# A minibinder for the phage gp6-like head-tail connector protein

The binder covered one face of a helix, an exposed strand and nearby loops on its target, the phage gp6-like head-tail connector protein from Mycobacteriaceae. The 88-residue starting design laid its sheet against that helix and paired its fifth strand with the target's strand.

Target sequence: MAAVTATQLGAYLNRTLNTTQADAVITMVTSLAESYTRGVGFTDHIPNSEIAAVVLGASARVISNARGLEFSEQYGPQSVAFHAAFGSWTVAEVFCLNRFRRRSA

Starting binder: SYYFEKIAEFVKNNNPDFKEAAKFVEKTVKEIAKELGVEVEIEKEEDKVFFEYSNGDSYALLRRKEDTIVLTMQEDGEVYFLMYTYQQ

In silico complex, binder last:
Amino acid sequence: MAAVTATQLGAYLNRTLNTTQADAVITMVTSLAESYTRGVGFTDHIPNSEIAAVVLGASARVISNARGLEFSEQYGPQSVAFHAAFGSWTVAEVFCLNRFRRRSA
Amino acid sequence: SYYFEKIAEFVKNNNPDFKEAAKFVEKTVKEIAKELGVEVEIEKEEDKVFFEYSNGDSYALLRRKEDTIVLTMQEDGEVYFLMYTYQQ
């Protein structure tokens, strides 16, 4: 199991990142992956290494394309809300995620 | 989106625990499903609730870890994200 971190994302992009924004994006993409697999491949919301690689790449895509991010301070310092143009998973990402996907009964 | 903003405002005004948040999100997701003419499937666990529309294109996850509650909603390529700390 391997949580994706802001440090990993910064290294992946070869960029210094806003840690708060990076953590929020990573959490969002991790949650999207967990929703897609219906929790398969996750323990306590932490992905296995294969899903983590998908999360890392997709997080890099989201943060690089941040024009759709809407960050609201009206929810206070202990909350974060935003909207992102995520699009869809890439074909390669879907191939990985589908190995872990569980459909509802 | 209008529905995400309603959830965010509910969270701001009420500081709900996980159970209260799940109830409000379920109500909201059912309203969306009705407008779209689809069904919504709901799977509840101790620390997370999955929502999936019958058309398979939209998902939502509400989950908690300790006092941190996260909602992620995906609709038509748009993602709405809310994270907050519940405090009693």
């Amino acid at each position: 199991m391997a949580a994706v971190t802001a440090t990993q994302l910064g290294a992946y992009l070869n960029r210094t990142l806003n840690t708060t924004q990076a953590d929020a994006v990573i959490t969002m993409v991790t949650s999207l992956a967990e929703s897609y697999t219906r929790g398969v491949g996750f323990t306590d919301h932490i992905p296995n290494s294969e899903i983590a690689a998908v999360v890392l790449g997709a997080s890099a895509r989201v943060i690089s394309n941040a024009r759709g991010l809407e960050f609201s301070e009206q929810y206070g310092p202990q909350s974060v809300a935003f909207h992102a143009a995520f699009g869809s998973w890439t074909v390669a990402e879907v191939f990985c995620l589908n190995r872990f996907r569980r459909r509802s009964a | 989106s209008y529905y995400f903003e309603k959830i965010a405002e509910f969270v701001k005004n009420n500081n709900p625990d996980f159970k209260e948040a799940a109830k409000f999100v379920e109500k909201t997701v059912k309203e969306i499903a009705k407008e779209l003419g689809v069904e919504v499937e709901i799977e509840k666990e101790e620390d997370k609730v999955f929502f999936e529309y019958s058309n398979g294109d939209s998902y939502a996850l509400l989950r908690r870890k300790e006092d941190t509650i996260v909602l992620t909603m995906q609709e038509d390529g748009e993602v709405y994200f809310l994270m907050y700390t519940y405090q009693q």

Structures and outcomes alike were computed, with no assay behind them. Each step was made on the best design so far, the working design, and compared with it. Residues are the binder's unless labelled as the target's.

## Step 1: lysine 65 to valine, glycine 77 to phenylalanine

What these edits did, basically, was sharply reduce predicted binding. No reliable complex emerged. Lys65 had only grazed the target, while Gly77, in a loop, had made backbone hydrogen bonds with target Phe86 and Gly87. A ring may not have fitted there.

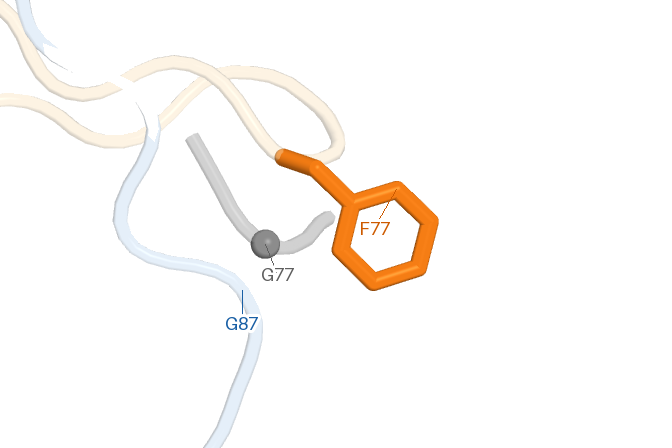
Glycine 77 to phenylalanine by target Gly87, with old side chains gray, new ones orange and target residues blue. These views use one predicted model apiece and draw its polar contacts as dashes; some don't hold up in repeat predictions, and the text doesn't count them.

## Step 2: glycine 77 to isoleucine, phenylalanine 81 to asparagine

Binding-wise, this variant was predicted to be severely impaired, and its placement was uncertain. Phe81, on the fifth strand, had rested against target Thr27, Met28 and Phe82. Losing that hydrophobic ring, crowding the glycine loop, or both could have been responsible.

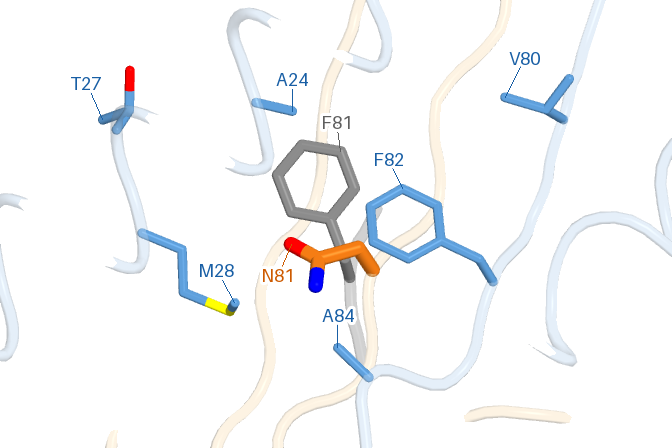
Phenylalanine 81 to asparagine among target Thr27, Met28 and Phe82.

## Step 3: leucine 62 to tyrosine, glutamate 78 to aspartate

These edits appeared to improve modelled binding and were kept. Leu62, on the third strand, had made no lasting contact. Tyrosine lay against target Ser31, Glu34 and His45 and hydrogen-bonded to target Ser31 and Ser35. Asp78 retained glutamate's hydrogen bond to target His83. Tyrosine looked the likelier contributor, though it was not tested alone.

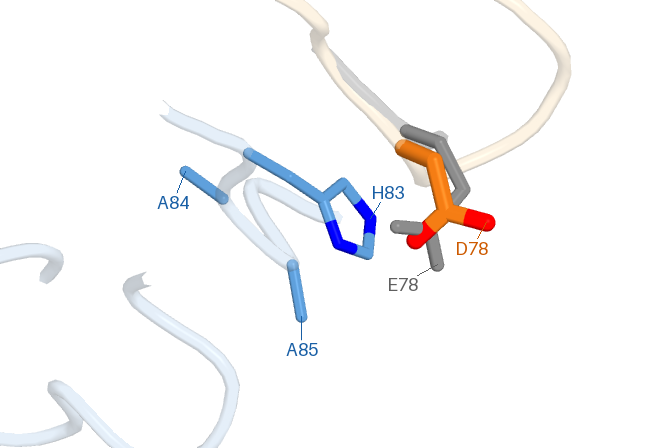
Glutamate 78 to aspartate beside target His83, Ala84 and Ala85.

## Step 4: serine 58 to threonine, tyrosine 80 to tryptophan

What this pair did was boost predicted binding, and both edits joined the working design. Thr58 newly brushed target Ser35, and Trp80 leaned on target His83 as tyrosine had. The broader ring may have covered it better, but the contacts gave no clear explanation.

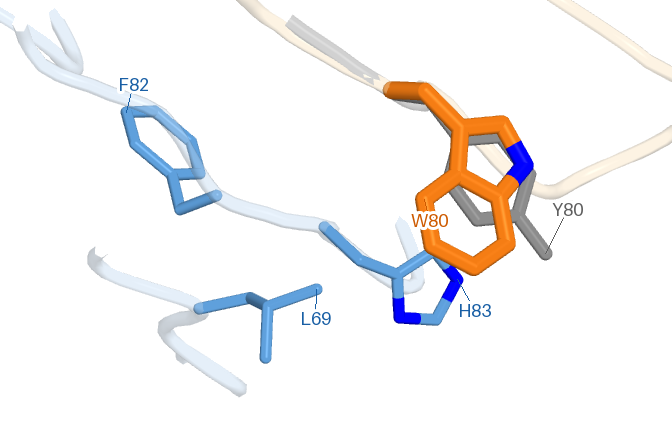
Tyrosine 80 to tryptophan near target Leu69, Phe82 and His83.

## Step 5: alanine 8 to leucine, methionine 83 to glutamine

In computed binding, this variant was essentially unchanged, and it was not adopted. Leu8, in the helix, reached target Ala81 as well as Tyr75. Gln83 preserved the backbone bond to target Val80, while Tyr84 lost touch with target Ser79.

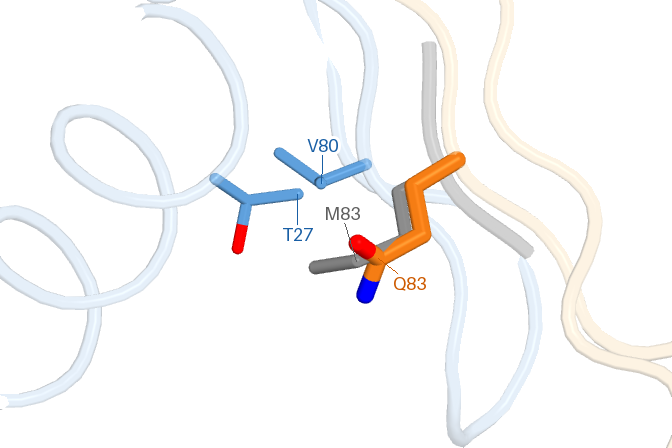
Methionine 83 to glutamine near target Thr27 and Val80.

## Step 6: alanine 8 to leucine, glutamate 45 to aspartate, methionine 83 to glutamine

This set appeared to impair predicted binding. It differed from step 5 only at position 45, on the first strand, which implicated that edit. Glu45 had formed a salt bridge with target Arg102, and aspartate, one carbon shorter, presumably could not reach. Tyr62 also lost its hydrogen bonds to the target backbone.

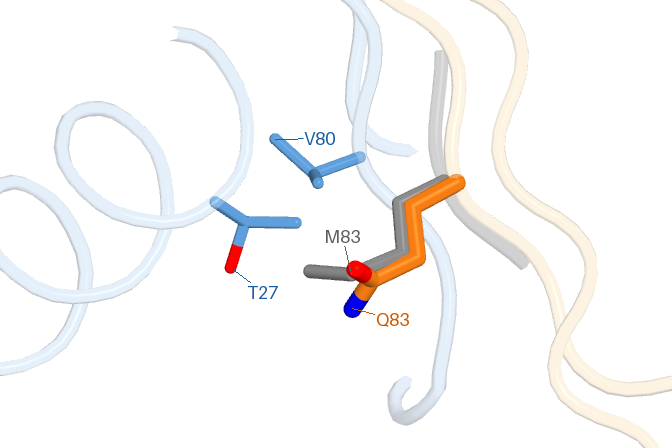
Methionine 83 to glutamine with target Thr27 and Val80.

## Step 7: glycine 77 to serine, threonine 85 to valine

What these edits did was greatly reduce expected binding. Ser77 kept the backbone bonds to target Phe86 and Gly87, and Val85 gained one to target Gln78, so the contacts did not explain the drop. The loop may have needed a backbone shape that glycine adopts most easily.

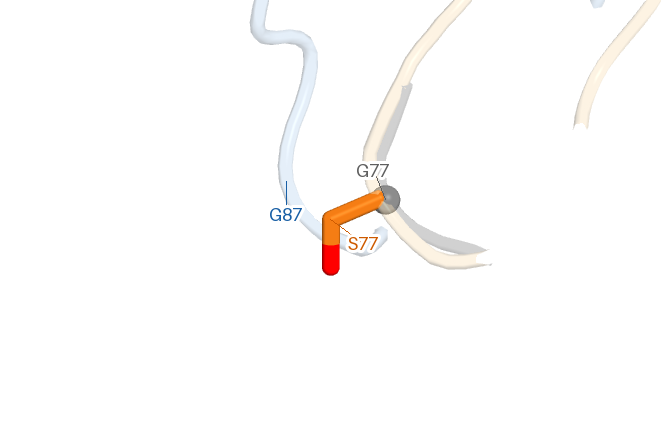
Glycine 77 to serine beside target Gly87.

## Step 8: glutamate 43 to proline, aspartate 47 to tyrosine

Binding-wise, the variant was badly impaired in the prediction, with no dependable docking. Glu43 had formed salt bridges with target Arg38 and Arg102, and Asp47 a hydrogen bond with target His45. Both acids were removed, and proline may also have distorted the first strand.

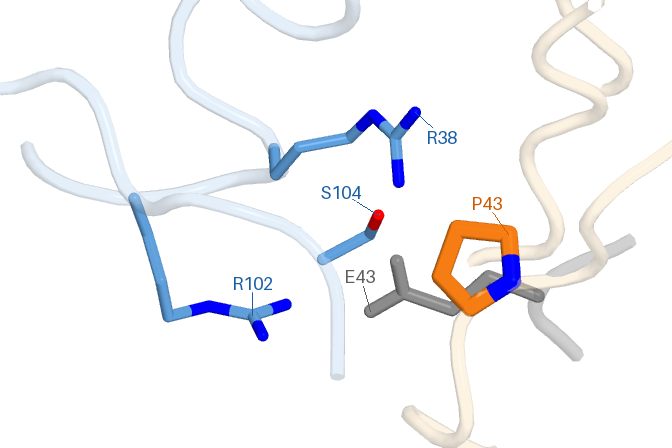
Glutamate 43 to proline, overlaid on the earlier pose, near target Arg38, Arg102 and Ser104.

## Step 9: alanine 8 to tyrosine, glutamate 41 to aspartate, valine 79 to isoleucine

The trio appeared to weaken modelled binding greatly. Tyr8 traded target Tyr75 for Glu73 and Ala81, while position 41 stayed marginal. Ile79 kept valine's contacts with target Met28, Leu32 and Phe86, but Gln74 came off target Leu32, possibly through crowding. No single cause was isolated.

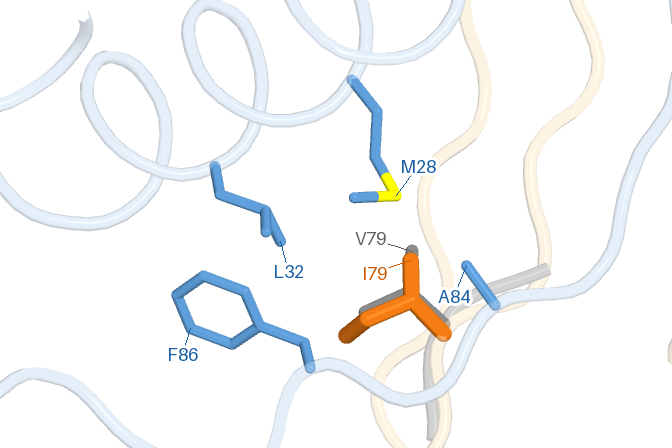
Valine 79 to isoleucine among target Met28, Leu32, Ala84 and Phe86.

## Step 10: tyrosine 62 to leucine, threonine 85 to isoleucine

The basic effect was a steep fall in predicted binding, leaving no trustworthy pose. Thr85 had hardly met the target in the working design, so suspicion fell more on losing Tyr62's ring and hydroxyl from the target helix.

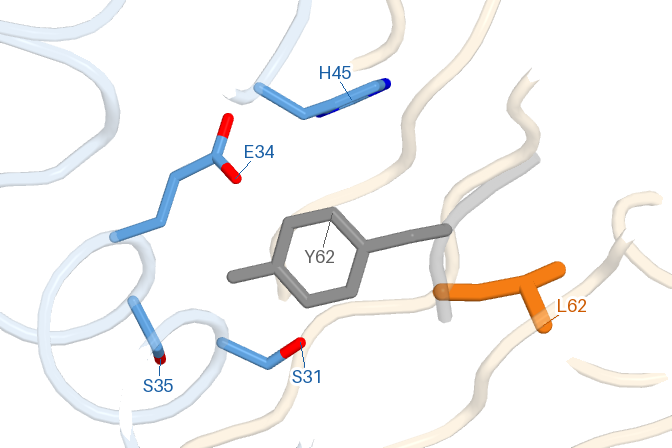
Tyrosine 62 to leucine by target Ser31, Glu34, Ser35 and His45.

## Step 11: arginine 64 to tyrosine, phenylalanine 81 to tyrosine

In computed binding, this variant was heavily impaired. The binder shifted, and Tyr64 touched target Thr27 without arginine's hydrogen bond. Tyr81 lost the backbone pairing with target Phe82 and lay against target Met28 and Val62. Its hydroxyl may have been unwelcome in that hydrophobic site.

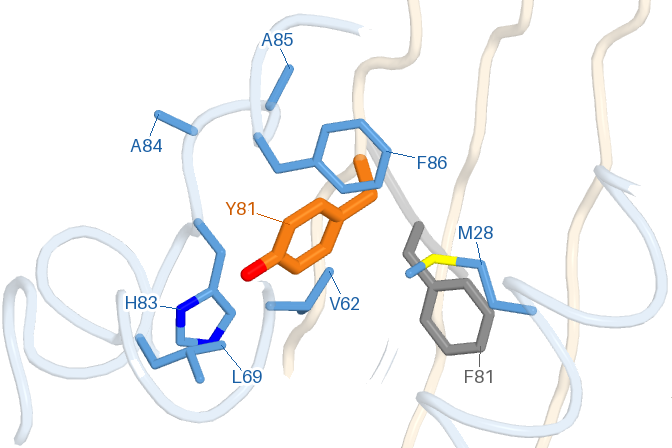
Phenylalanine 81 to tyrosine among target Met28, Val62, Leu69 and Phe86.

## Step 12: tyrosine 59 to isoleucine, arginine 64 to tyrosine, glutamate 66 to aspartate

These edits appeared to improve predicted binding, and all were carried forward. Tyr64 rested on target His45 as arginine had, while positions 59 and 66 still made no stable contact. The benefit may have been indirect, since Glu41 gained a salt bridge to target Arg38 and Tyr62 regained a hydrogen bond to target Ser35. Tolerance of Tyr64 here pointed to Tyr81 as the problem in step 11.

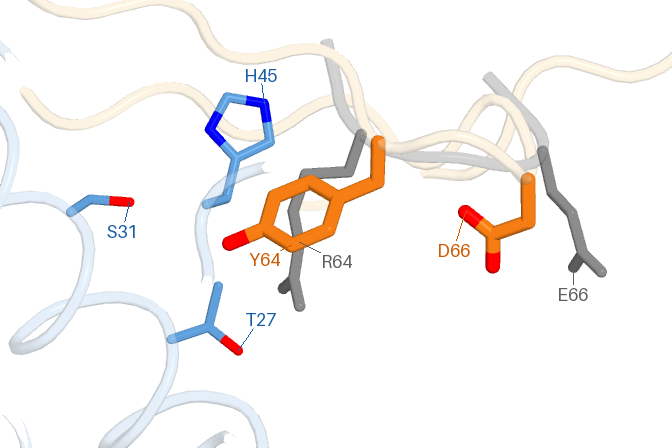
Arginine 64 to tyrosine and glutamate 66 to aspartate, with target Thr27, Ser31 and His45.

## Step 13: glutamate 43 to histidine, leucine 82 to aspartate

What this pair did was cut expected binding drastically, and the binder could not be placed with confidence. Histidine removed the acid paired with target Arg102. Leu82 had only skimmed the target, but aspartate is a poor strand former and may have unsettled the pairing strand.

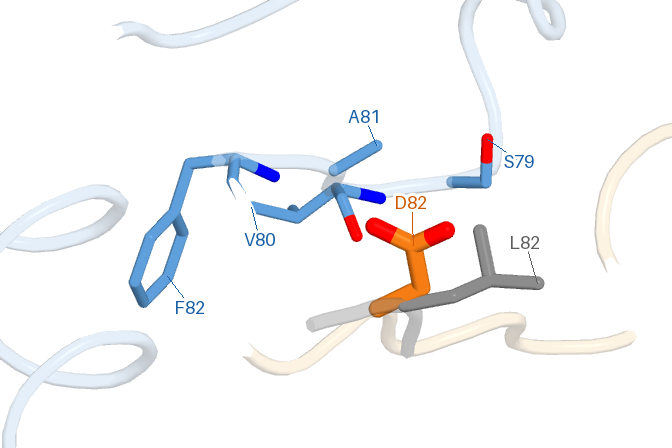
Leucine 82 to aspartate, overlaid on the earlier pose, beside target Ser79 to Phe82.

## Step 14: aspartate 47 to tyrosine, tyrosine 62 to isoleucine

Binding-wise, the modelled variant was much impaired. Tyr47 gave up a faint contact with target His45. Ile62 still touched target Ser31, Glu34 and His45 but lost the hydrogen bonds to target Ser35, suggesting that packing alone was insufficient. Tyr47 could have shared the blame.

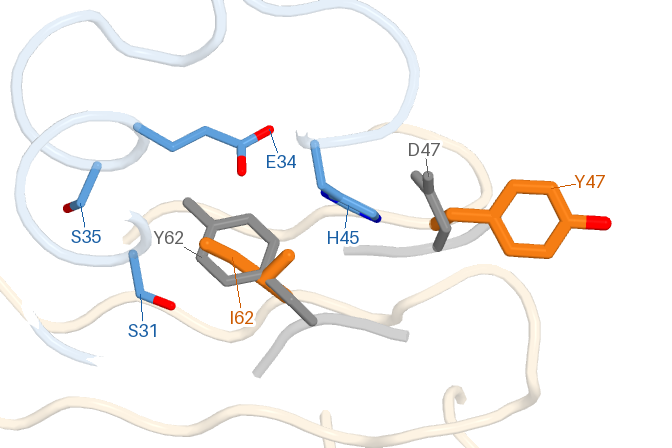
Tyrosine 62 to isoleucine and aspartate 47 to tyrosine, with target Ser31, Glu34, Ser35 and His45.

## Step 15: glutamate 9 to serine, lysine 65 to aspartate

The pair appeared to impair computed binding. Ser9 lost glutamate's contact with target Tyr75. Lys65, in a loop, had by now formed a salt bridge with target Asp44, and aspartate put two negative charges together there, probably causing repulsion.

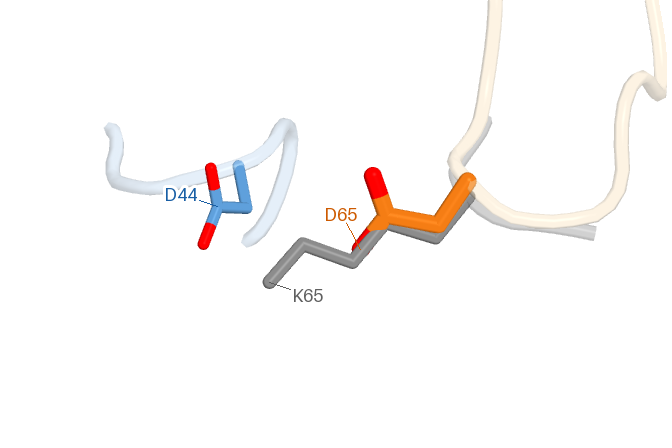
Lysine 65 to aspartate beside target Asp44.

## Step 16: glutamate 52 to alanine, tyrosine 64 to tryptophan, aspartate 78 to glycine

What these edits did, overall, was reduce predicted binding. Trp64 added contacts with target Thr27 and Thr30, but Ala52 lost the salt bridge to target Arg38 and Gly78 the hydrogen bond to target His83. Lys65 also left target Asp44. The polar losses plausibly outweighed the extra packing.

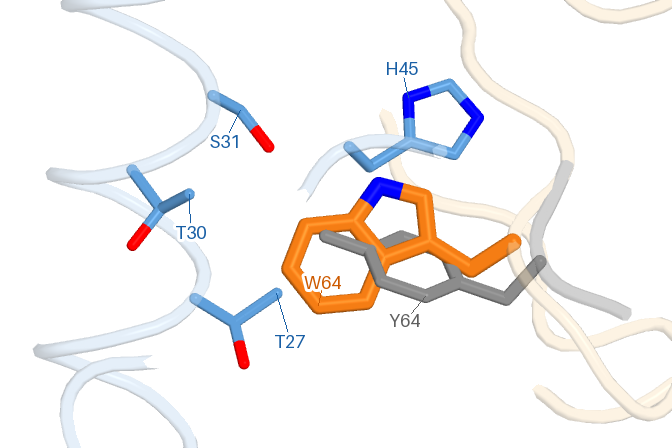
Tyrosine 64 to tryptophan near target Thr27, Thr30, Ser31 and His45.

## Step 17: phenylalanine 50 to glutamine, phenylalanine 81 to isoleucine

In expected binding, this variant was strongly impaired. Gln50, on the second strand, hydrogen-bonded to the backbone of target Ser35 but no longer lay against target Arg38. Ile81 kept most of phenylalanine's contacts, missing target Ala24. Either flat ring may have filled space its replacement could not.

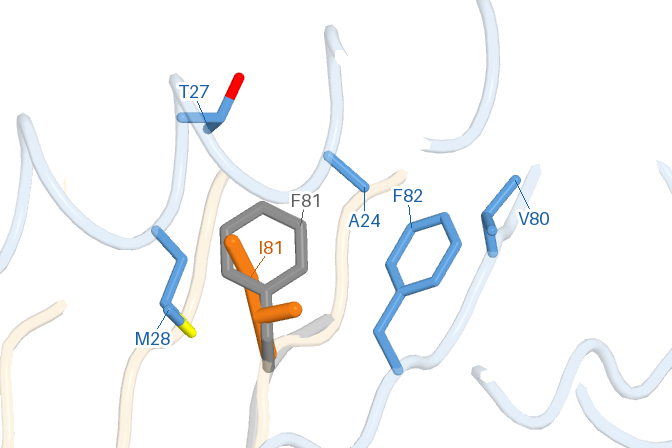
Phenylalanine 81 to isoleucine among target Ala24, Thr27, Met28 and Phe82.

## Step 18: tyrosine 62 to leucine, lysine 65 to glutamate, valine 79 to isoleucine

These edits appeared to impair predicted binding severely. Leu62 lost the hydrogen bonds to target Ser35, and Glu65 set a like charge beside target Asp44. With Ile79 present, Gln74 again parted from target Leu32. Each echoed an earlier setback, though their shares could not be separated.

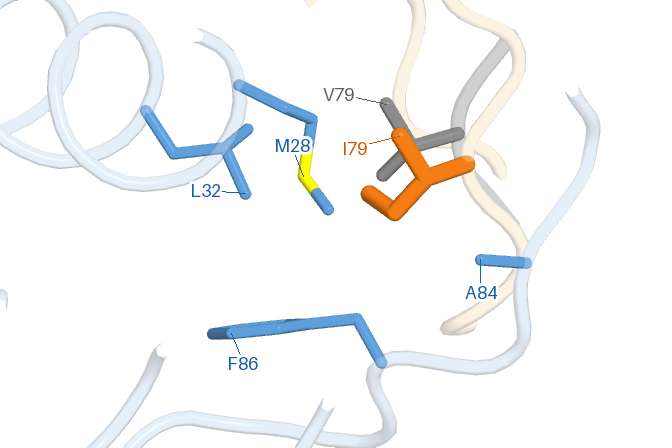
Valine 79 to isoleucine with target Met28, Leu32, Ala84 and Phe86.

## The final design

The best design came from step 12 and was predicted to bind far better than the start. It carried Thr58, Ile59, Tyr62, Tyr64, Asp66, Asp78 and Trp80.

Final binder: SYYFEKIAEFVKNNNPDFKEAAKFVEKTVKEIAKELGVEVEIEKEEDKVFFEYSNGDTIALYRYKDDTIVLTMQEDGDVWFLMYTYQQ

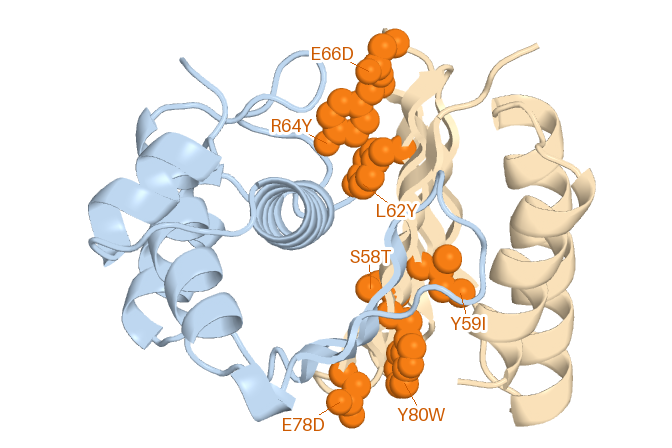
The final complex, with the target pale blue, the binder pale orange and side chains changed from the start as orange spheres.

## What this target wants from a binder

The predictions favored a binder strand paired with target Val80 to Ala84, preceded by glycine at 77. Valine at 79 and phenylalanine at 81 covered the hydrophobic patch around target Met28, while Asp78 and Trp80 met target His83. Against the target helix, they favored tyrosine at 62, offering both a ring and a hydrogen-bonding tip, with phenylalanine at 50 nearby. Around the rim they preferred complementary charges: glutamates at 41, 43, 45 and 52 toward target Arg38 and Arg102, and lysine at 65 toward target Asp44.

Judging from edits made in combination, the predictions argued against any side chain at 77, aliphatic residues at 62, acids at 65, extra bulk at 79, polar or smaller replacements at 81, strand-disrupting residues, and shortening or removing the acids facing the target's arginines.